# Nanobody design against the repressor YvoA

The target is YvoA, a helix-turn-helix transcriptional repressor from Actinomycetes. The sequence used may represent only one domain of the protein.

Target sequence: MHSDDVDYESPLPPYRQIADVIIGEIERGELSPNRPIPSEATMIQRWGGARTARRAVRYLRDHGYVYTIPQRGTYVADCSEADED

The binder is a 124-residue nanobody (VHH). Both chains are numbered sequentially, so binder positions do not follow an antibody numbering scheme.

Starting design: QVQLVESGGSLVQPGGSLRLSCAASGRTDSIVAVGWFRQAPGKEREFVAAIRWVVGSTNYADSAKGRFTLSRDNTKNTVYLQMNSLKPDDTAVYYCAAQVGFRRLSRESNYDYWGQGTQVTVSS

The site on the target includes helical residues from R16 to E27, then Y59, D62 and H63 with the adjoining loop residues G64 and Y65, and an acidic tail from C79 to D85.

All structures and effects on binding are computed, and none has been tested experimentally. Every replacement is in the binder, and each mutant is built on and compared with the current lead. At first this is the starting design, which has no reliably modeled position on the target.

## 1. N59L + F102I + L105F + S106A

With N59L + F102I + L105F + S106A, binding would probably be compromised. The replacements make CDR2 position 59 hydrophobic and reshape CDR3. Neither design docks convincingly, so contacts cannot explain the decline. The starting design stays the current lead.

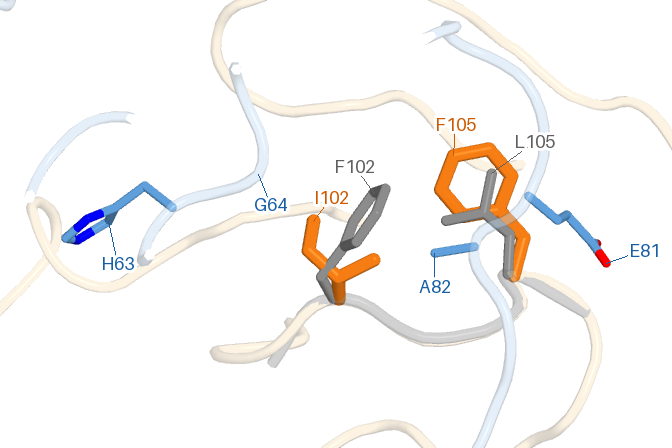
F102I and L105F near target H63, G64, E81 and A82, with the old binder laid onto the new pose (old side chains gray, new ones orange, target residues blue). These views use one predicted model apiece and draw its polar contacts as dashes; the text follows the consensus of the predictions, so the two can differ.

## 2. S30N + R104K

The S30N + R104K mutant is predicted to bind tighter than the current lead. A defined interface appears: N30 in CDR1 hydrogen-bonds to target H63, and K104 in CDR3 lies against target E81. An amide suits histidine and a lysine suits the acidic tail, though their contributions cannot be separated. Both replacements are carried forward.

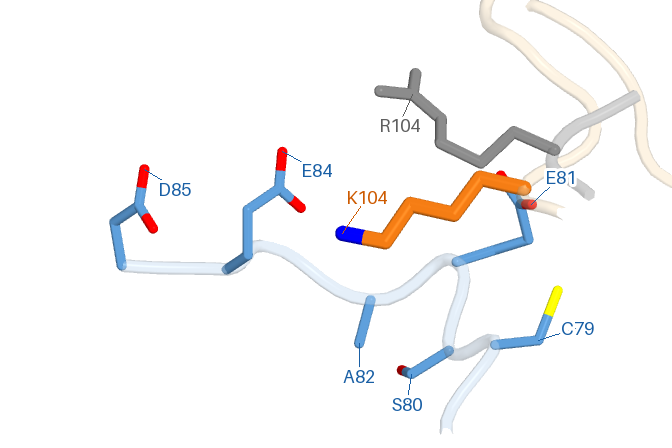
R104K beside target C79 to A82, E84 and D85.

## 3. V55T

V55T raises the predicted affinity. In CDR2, V55 touches target G24 and E27, and hydrogen-bonds to E27 through its backbone. T55 also rests against E27 and hydrogen-bonds to it, now using its side chain. Threonine keeps valine's branched shape and adds a hydroxyl, which probably makes it a better neighbor for a carboxylate. This mutant becomes the current lead.

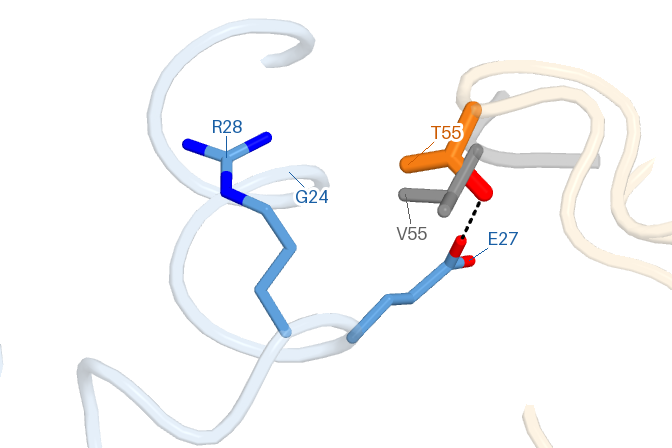
V55T beside target G24, E27 and R28.

## 4. R107V

Affinity with R107V probably stays level with the current lead. R107 in CDR3 forms a salt bridge with target E81, while valine makes no lasting contact. The bridge apparently adds little, perhaps because water competes for exposed charges. R107 is retained.

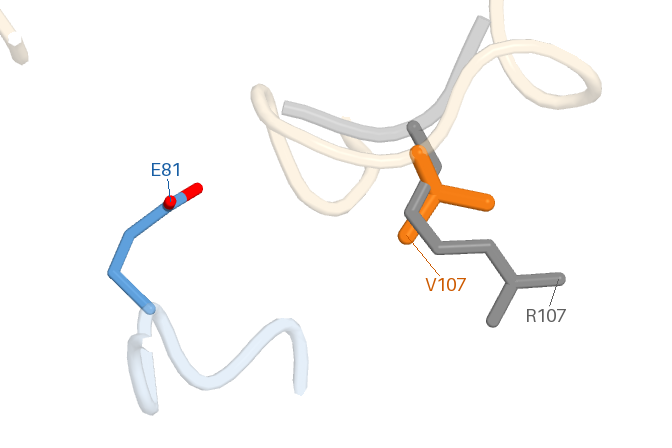
R107V and target E81.

## 5. D29Y + F102R

Under D29Y + F102R, the modeled interface becomes much weaker. Position 29 in CDR1 keeps its backbone hydrogen bonds to target R16 and Y59. R102 keeps the backbone pairing with target H63 and still touches G64, Y65 and C79, but loses the phenylalanine's contacts with I26 and E27, and the binder moves. A charge may fit this largely nonpolar patch poorly, although D29Y could also be responsible. Neither is kept.

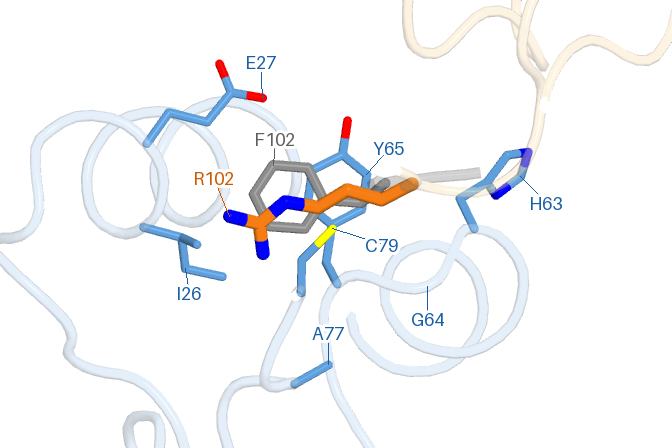
F102R among target I26, E27, H63, G64, Y65 and C79.

## 6. D29N + V54Y + K104I + R107F

D29N + V54Y + K104I + R107F likely diminishes binding greatly. The mutant cannot be placed reliably on the target. In the current lead, V54 in CDR2 sits against target D20 and I23, while K104 and R107 both form salt bridges with target E81. Removing both positive charges or crowding the helix with tyrosine could explain the loss. The set is dropped.

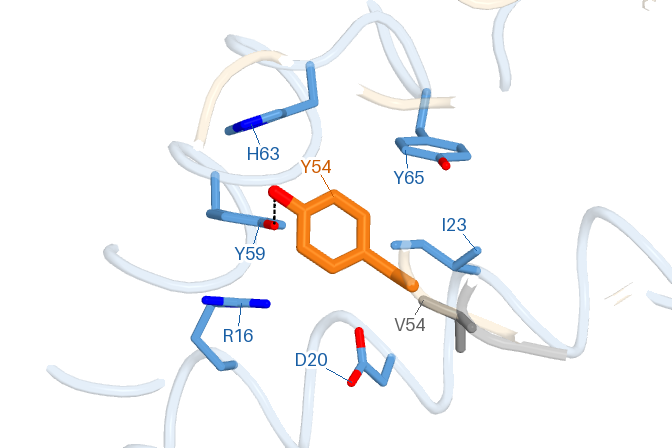
V54Y near target R16, D20, I23, Y59 and Y65.

## 7. N30D + F102D

If N30D + F102D were made, binding would probably be severely compromised. No dependable binding position remains. The replacements put carboxylates where N30 bonds to target H63 and where F102 covers the patch around target Y65. Both add negative charge against an acidic target, and burying D102 would probably be costly. The current lead stands.

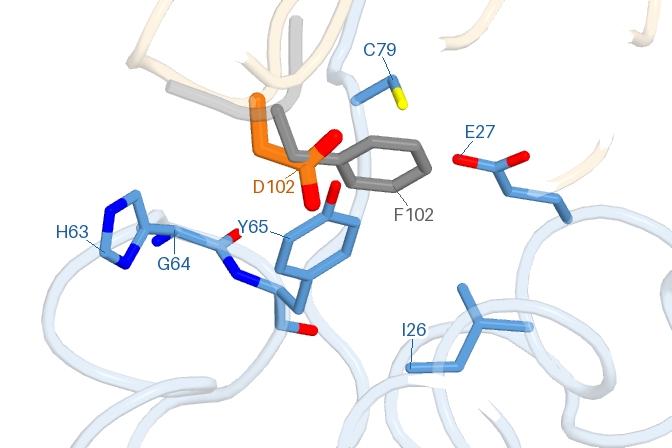
F102D near target I26, E27, H63 to Y65 and C79, with the mutant laid onto the earlier design's pose.

## 8. V32F + V54L + G101H + F102Y

V32F + V54L + G101H + F102Y is expected to bind far more weakly than the current lead. Docking again becomes uncertain. Every replacement adds bulk: at V32 against target H63 and Y65, at V54 against the helix, at G101 on the edge of H63, and at F102 in its patch. Crowding is plausible but cannot be traced to one position. None is kept.

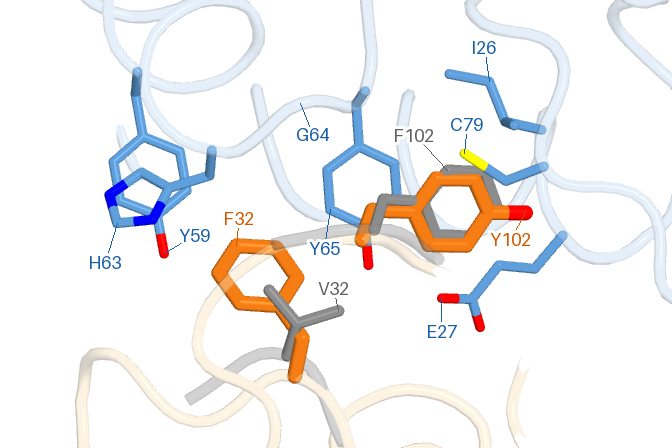
F102Y and V32F near target I26, E27, Y59, H63 to Y65 and C79.

## 9. G101I + F102L + S106R + E108Q

G101I + F102L + S106R + E108Q raises the predicted affinity by a large margin. The binder settles into a new position. L102 keeps the backbone pairing with target H63 and nestles against Y65, C79 and A82, giving up I26, E27 and G64. R106 forms a salt bridge with target D85, where serine had no stable partner. I101 only grazes target D62 to G64, and position 108 still has no steady contact.

Elsewhere, binder N30 rests against H63 and bonds to it through its backbone instead of its side chain, and binder R52 gains a hydrogen bond to the target C79 backbone. The more positive CDR3 plausibly suits the acidic tail, but no single replacement can take the credit. All four are carried forward.

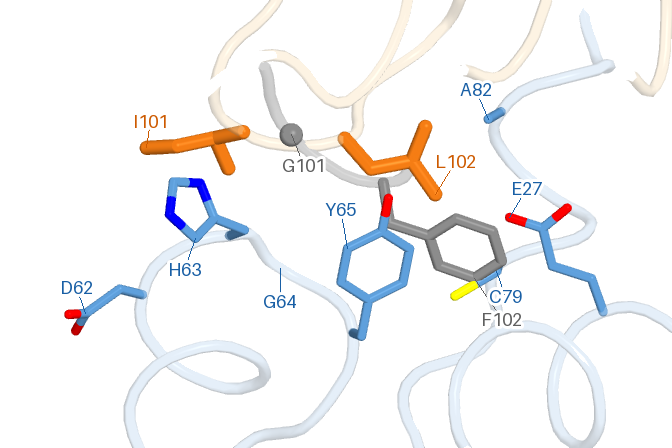
F102L and G101I among target D62 to Y65, C79 and A82.

## 10. S57E + R106G

Affinity with S57E + R106G probably sinks far below the current lead. In CDR2, E57 brings a negative charge close to target E27, which serine only brushed. G106 gives up the salt bridge to target D85. The binder shifts, and although L105 gains contacts with target E81, R52 loses its links to target C79 and D83, and N30 its backbone bond to H63. Both replacements probably worsen the charge match, and both are dropped.

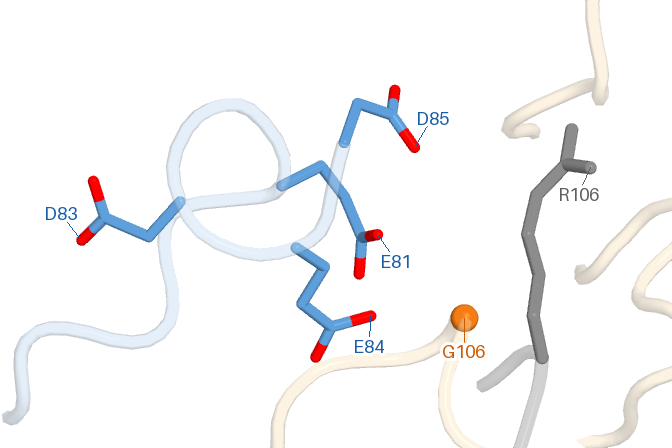
R106G beside target E81, D83, E84 and D85.

## 11. D29S + V32S + V54L + K104A

Under D29S + V32S + V54L + K104A, the predicted interface becomes much weaker. The model finds no trustworthy arrangement of the pair. In the current lead, K104 lies along target E84 and D85 and bonds to the D85 backbone, which alanine's side chain cannot do. Serine also removes nonpolar surface at position 32, facing target H63 and Y65. The other replacements may contribute, and none is kept.

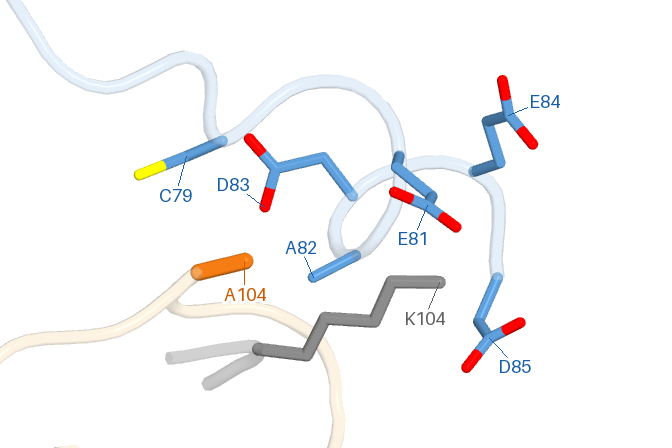
K104A near target C79 and E81 to D85.

## 12. L105F

L105F likely diminishes binding sharply. L105 in CDR3 sits against target A82 and pairs with it backbone to backbone, whereas F105 holds no lasting contact. Binder R52 loses its bond to the target C79 backbone and binder N59 its bonds to target D83, while K104 picks up contact with target E81. The ring probably fits poorly here and disturbs the grip along the tail. Leucine stays.

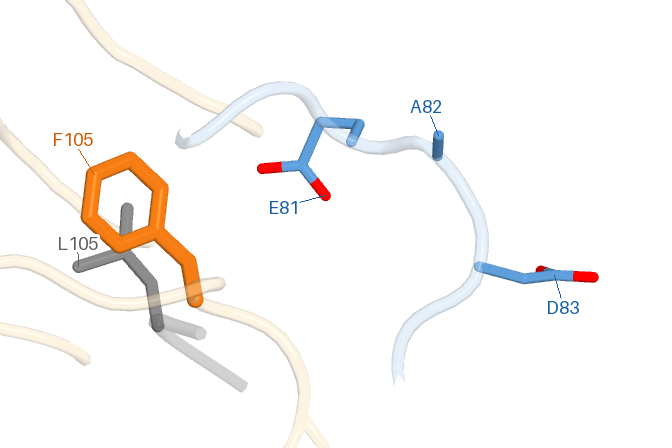
L105F beside target E81, A82 and D83.

## 13. N30D + K104R

With N30D + K104R, binding would probably be badly compromised. D30 hydrogen-bonds to target H63 but loses asparagine's backbone bond and packing there. R104 only skims target E81 to E84, without lysine's hold on D85. Binder R107 gains a salt bridge to D85, but R52 and N59 lose links to target D83, and V100 its backbone bond to H63. Either replacement could be responsible, and neither is kept.

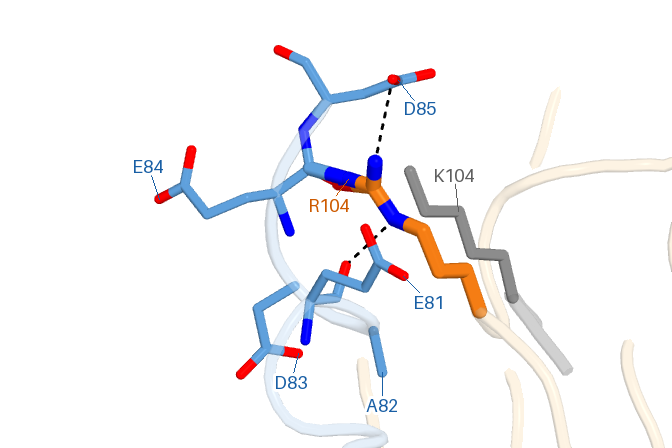
K104R along target E81 to D85.

## 14. D29W + V54Y

The D29W + V54Y mutant is predicted to bind far more weakly than the current lead. It has no convincing docked position. Large rings replace D29, whose backbone bonds to target R16 and Y59, and V54, which touches target D20 and I23. This side of the interface may lack room for them. The current lead is unchanged.

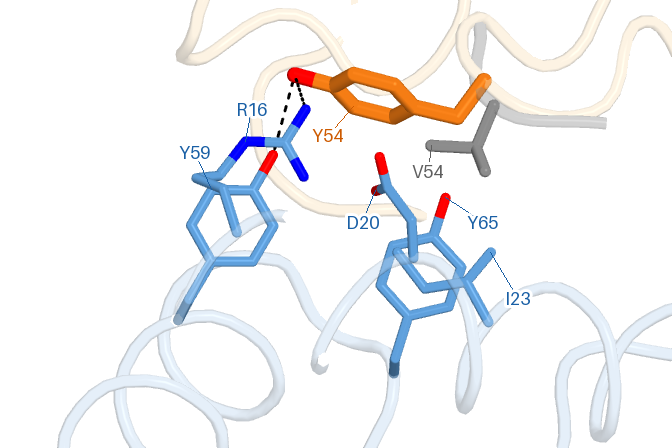
V54Y near target R16, D20, I23, Y59 and Y65.

## 15. K104Y + R106K

K104Y + R106K lowers the predicted affinity. Y104 lies against target E81 and E84 but loses the bond to the D85 backbone, and K106 does not sustain arginine's salt bridge with D85. Binder R52 loses its links to target C79 and D83, and N30 its backbone bond to H63. Letting go of the tail's end may loosen the wider interface. Both are dropped.

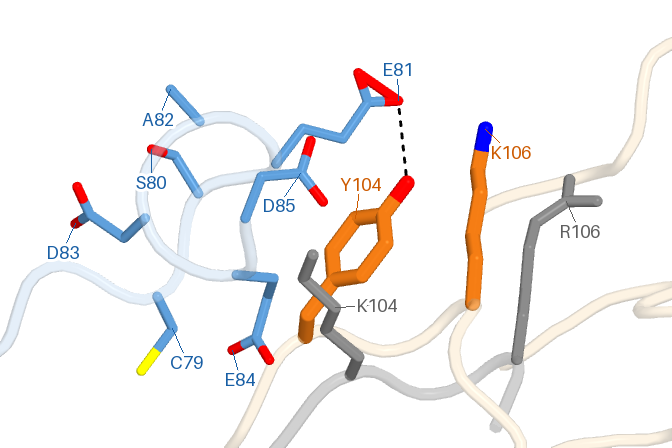
K104Y and R106K along target C79 to D85.

## 16. I31L

Affinity with I31L probably falls well below the current lead. I31 in CDR1 only grazes target Y59 and L31 makes no steady contact, so direct contacts do not explain so large a loss. Binder R106 gains contact with target E84, but N30 loses its backbone bond to target H63, and R52 and N59 lose links to target D83. Isoleucine may help shape the loop, and it is retained.

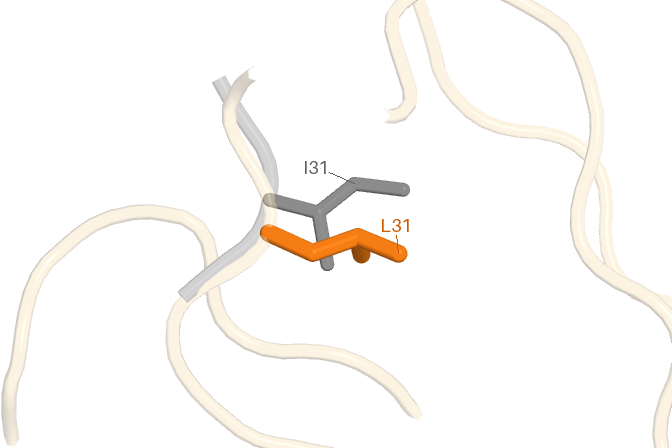
I31L, with no target residue close enough to be drawn.

## 17. N30D

Under N30D alone, the modeled interface becomes much weaker. Aspartate hydrogen-bonds to target H63, but asparagine's backbone bond and packing are gone. So are the binder's V100 bond to H63, N59 side-chain bond to target D83 and L102 contact with target A82. The shapes are nearly identical, so charge is the likely cause, and it may also account for mutants 7 and 13. N30 stays.

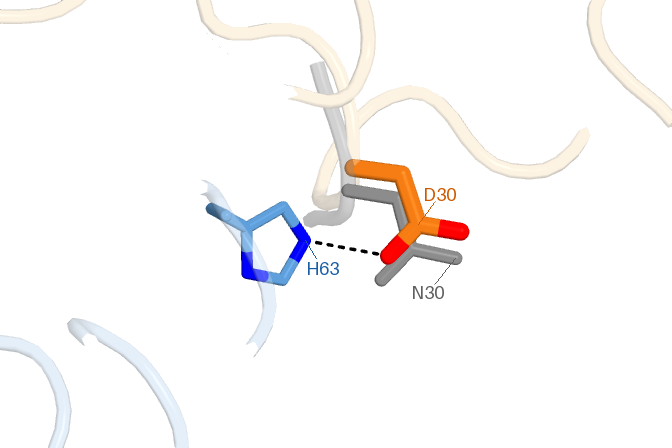
N30D beside target H63.

## 18. L102Y

L102Y likely diminishes binding. Tyrosine keeps the backbone pairing with target H63 and the contacts with Y65 and C79, and reaches I26, E27 and G64 as phenylalanine did, but leaves A82. Binder N30 trades its backbone bond and packing at H63 for a side-chain bond, I101 gains contact with H63, and R52 loses its salt bridge with target E27. The compact leucine appears to suit its neighbors better, and is retained.

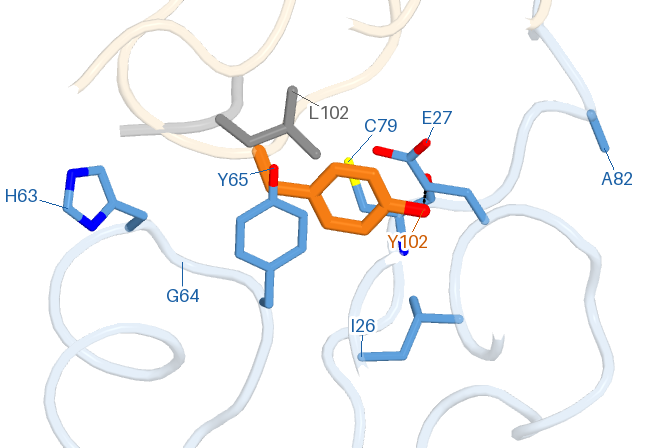
L102Y among target I26, E27, H63 to Y65, C79 and A82.

## The final design

The best design is mutant 9, which carries S30N + V55T + G101I + F102L + R104K + S106R + E108Q. It is predicted to bind far better than the starting design, with a confidently modeled interface.

Final design: QVQLVESGGSLVQPGGSLRLSCAASGRTDNIVAVGWFRQAPGKEREFVAAIRWVTGSTNYADSAKGRFTLSRDNTKNTVYLQMNSLKPDDTAVYYCAAQVILRKLRRQSNYDYWGQGTQVTVSS

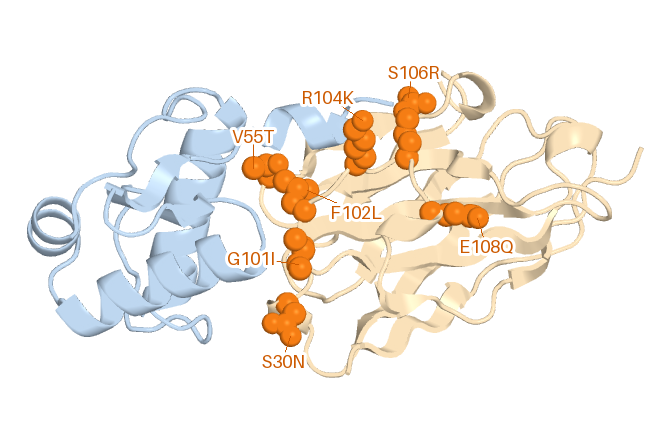
The final complex, with the target pale blue, the binder pale orange and side chains that differ from the start as orange spheres.

## What the target wants from a binder

Around target H63 and Y65, the predictions favor neutral, moderately sized side chains. Binder N30, V100 and L102 bond to H63 through their backbones, while V32 and L102 supply nonpolar contact. Asparagine is preferred to aspartate at 30, leucine to tyrosine at 102, and isoleucine to leucine at 31.

At target E27, they favor the hydroxyl of binder T55, alongside a salt bridge from binder R52. Binder V54 meets target D20 and I23, and the D29 backbone meets target R16 and Y59. Every mutant altering 29 or 54 is predicted to lose heavily, though neither position is changed alone.

Along the acidic tail, they favor leucine at binder 105 against target A82, with R52 and N59 holding target D83, and K104 and R106 holding D85. Support for the last two comes only from combined replacements. R107 also reaches D85, but proves replaceable in an earlier lead.

The predictions disfavor added negative charge facing the target and aromatic rings in place of the CDR3 leucines. Even conservative replacements need checking, since their modeled cost often appears in contacts elsewhere in the interface.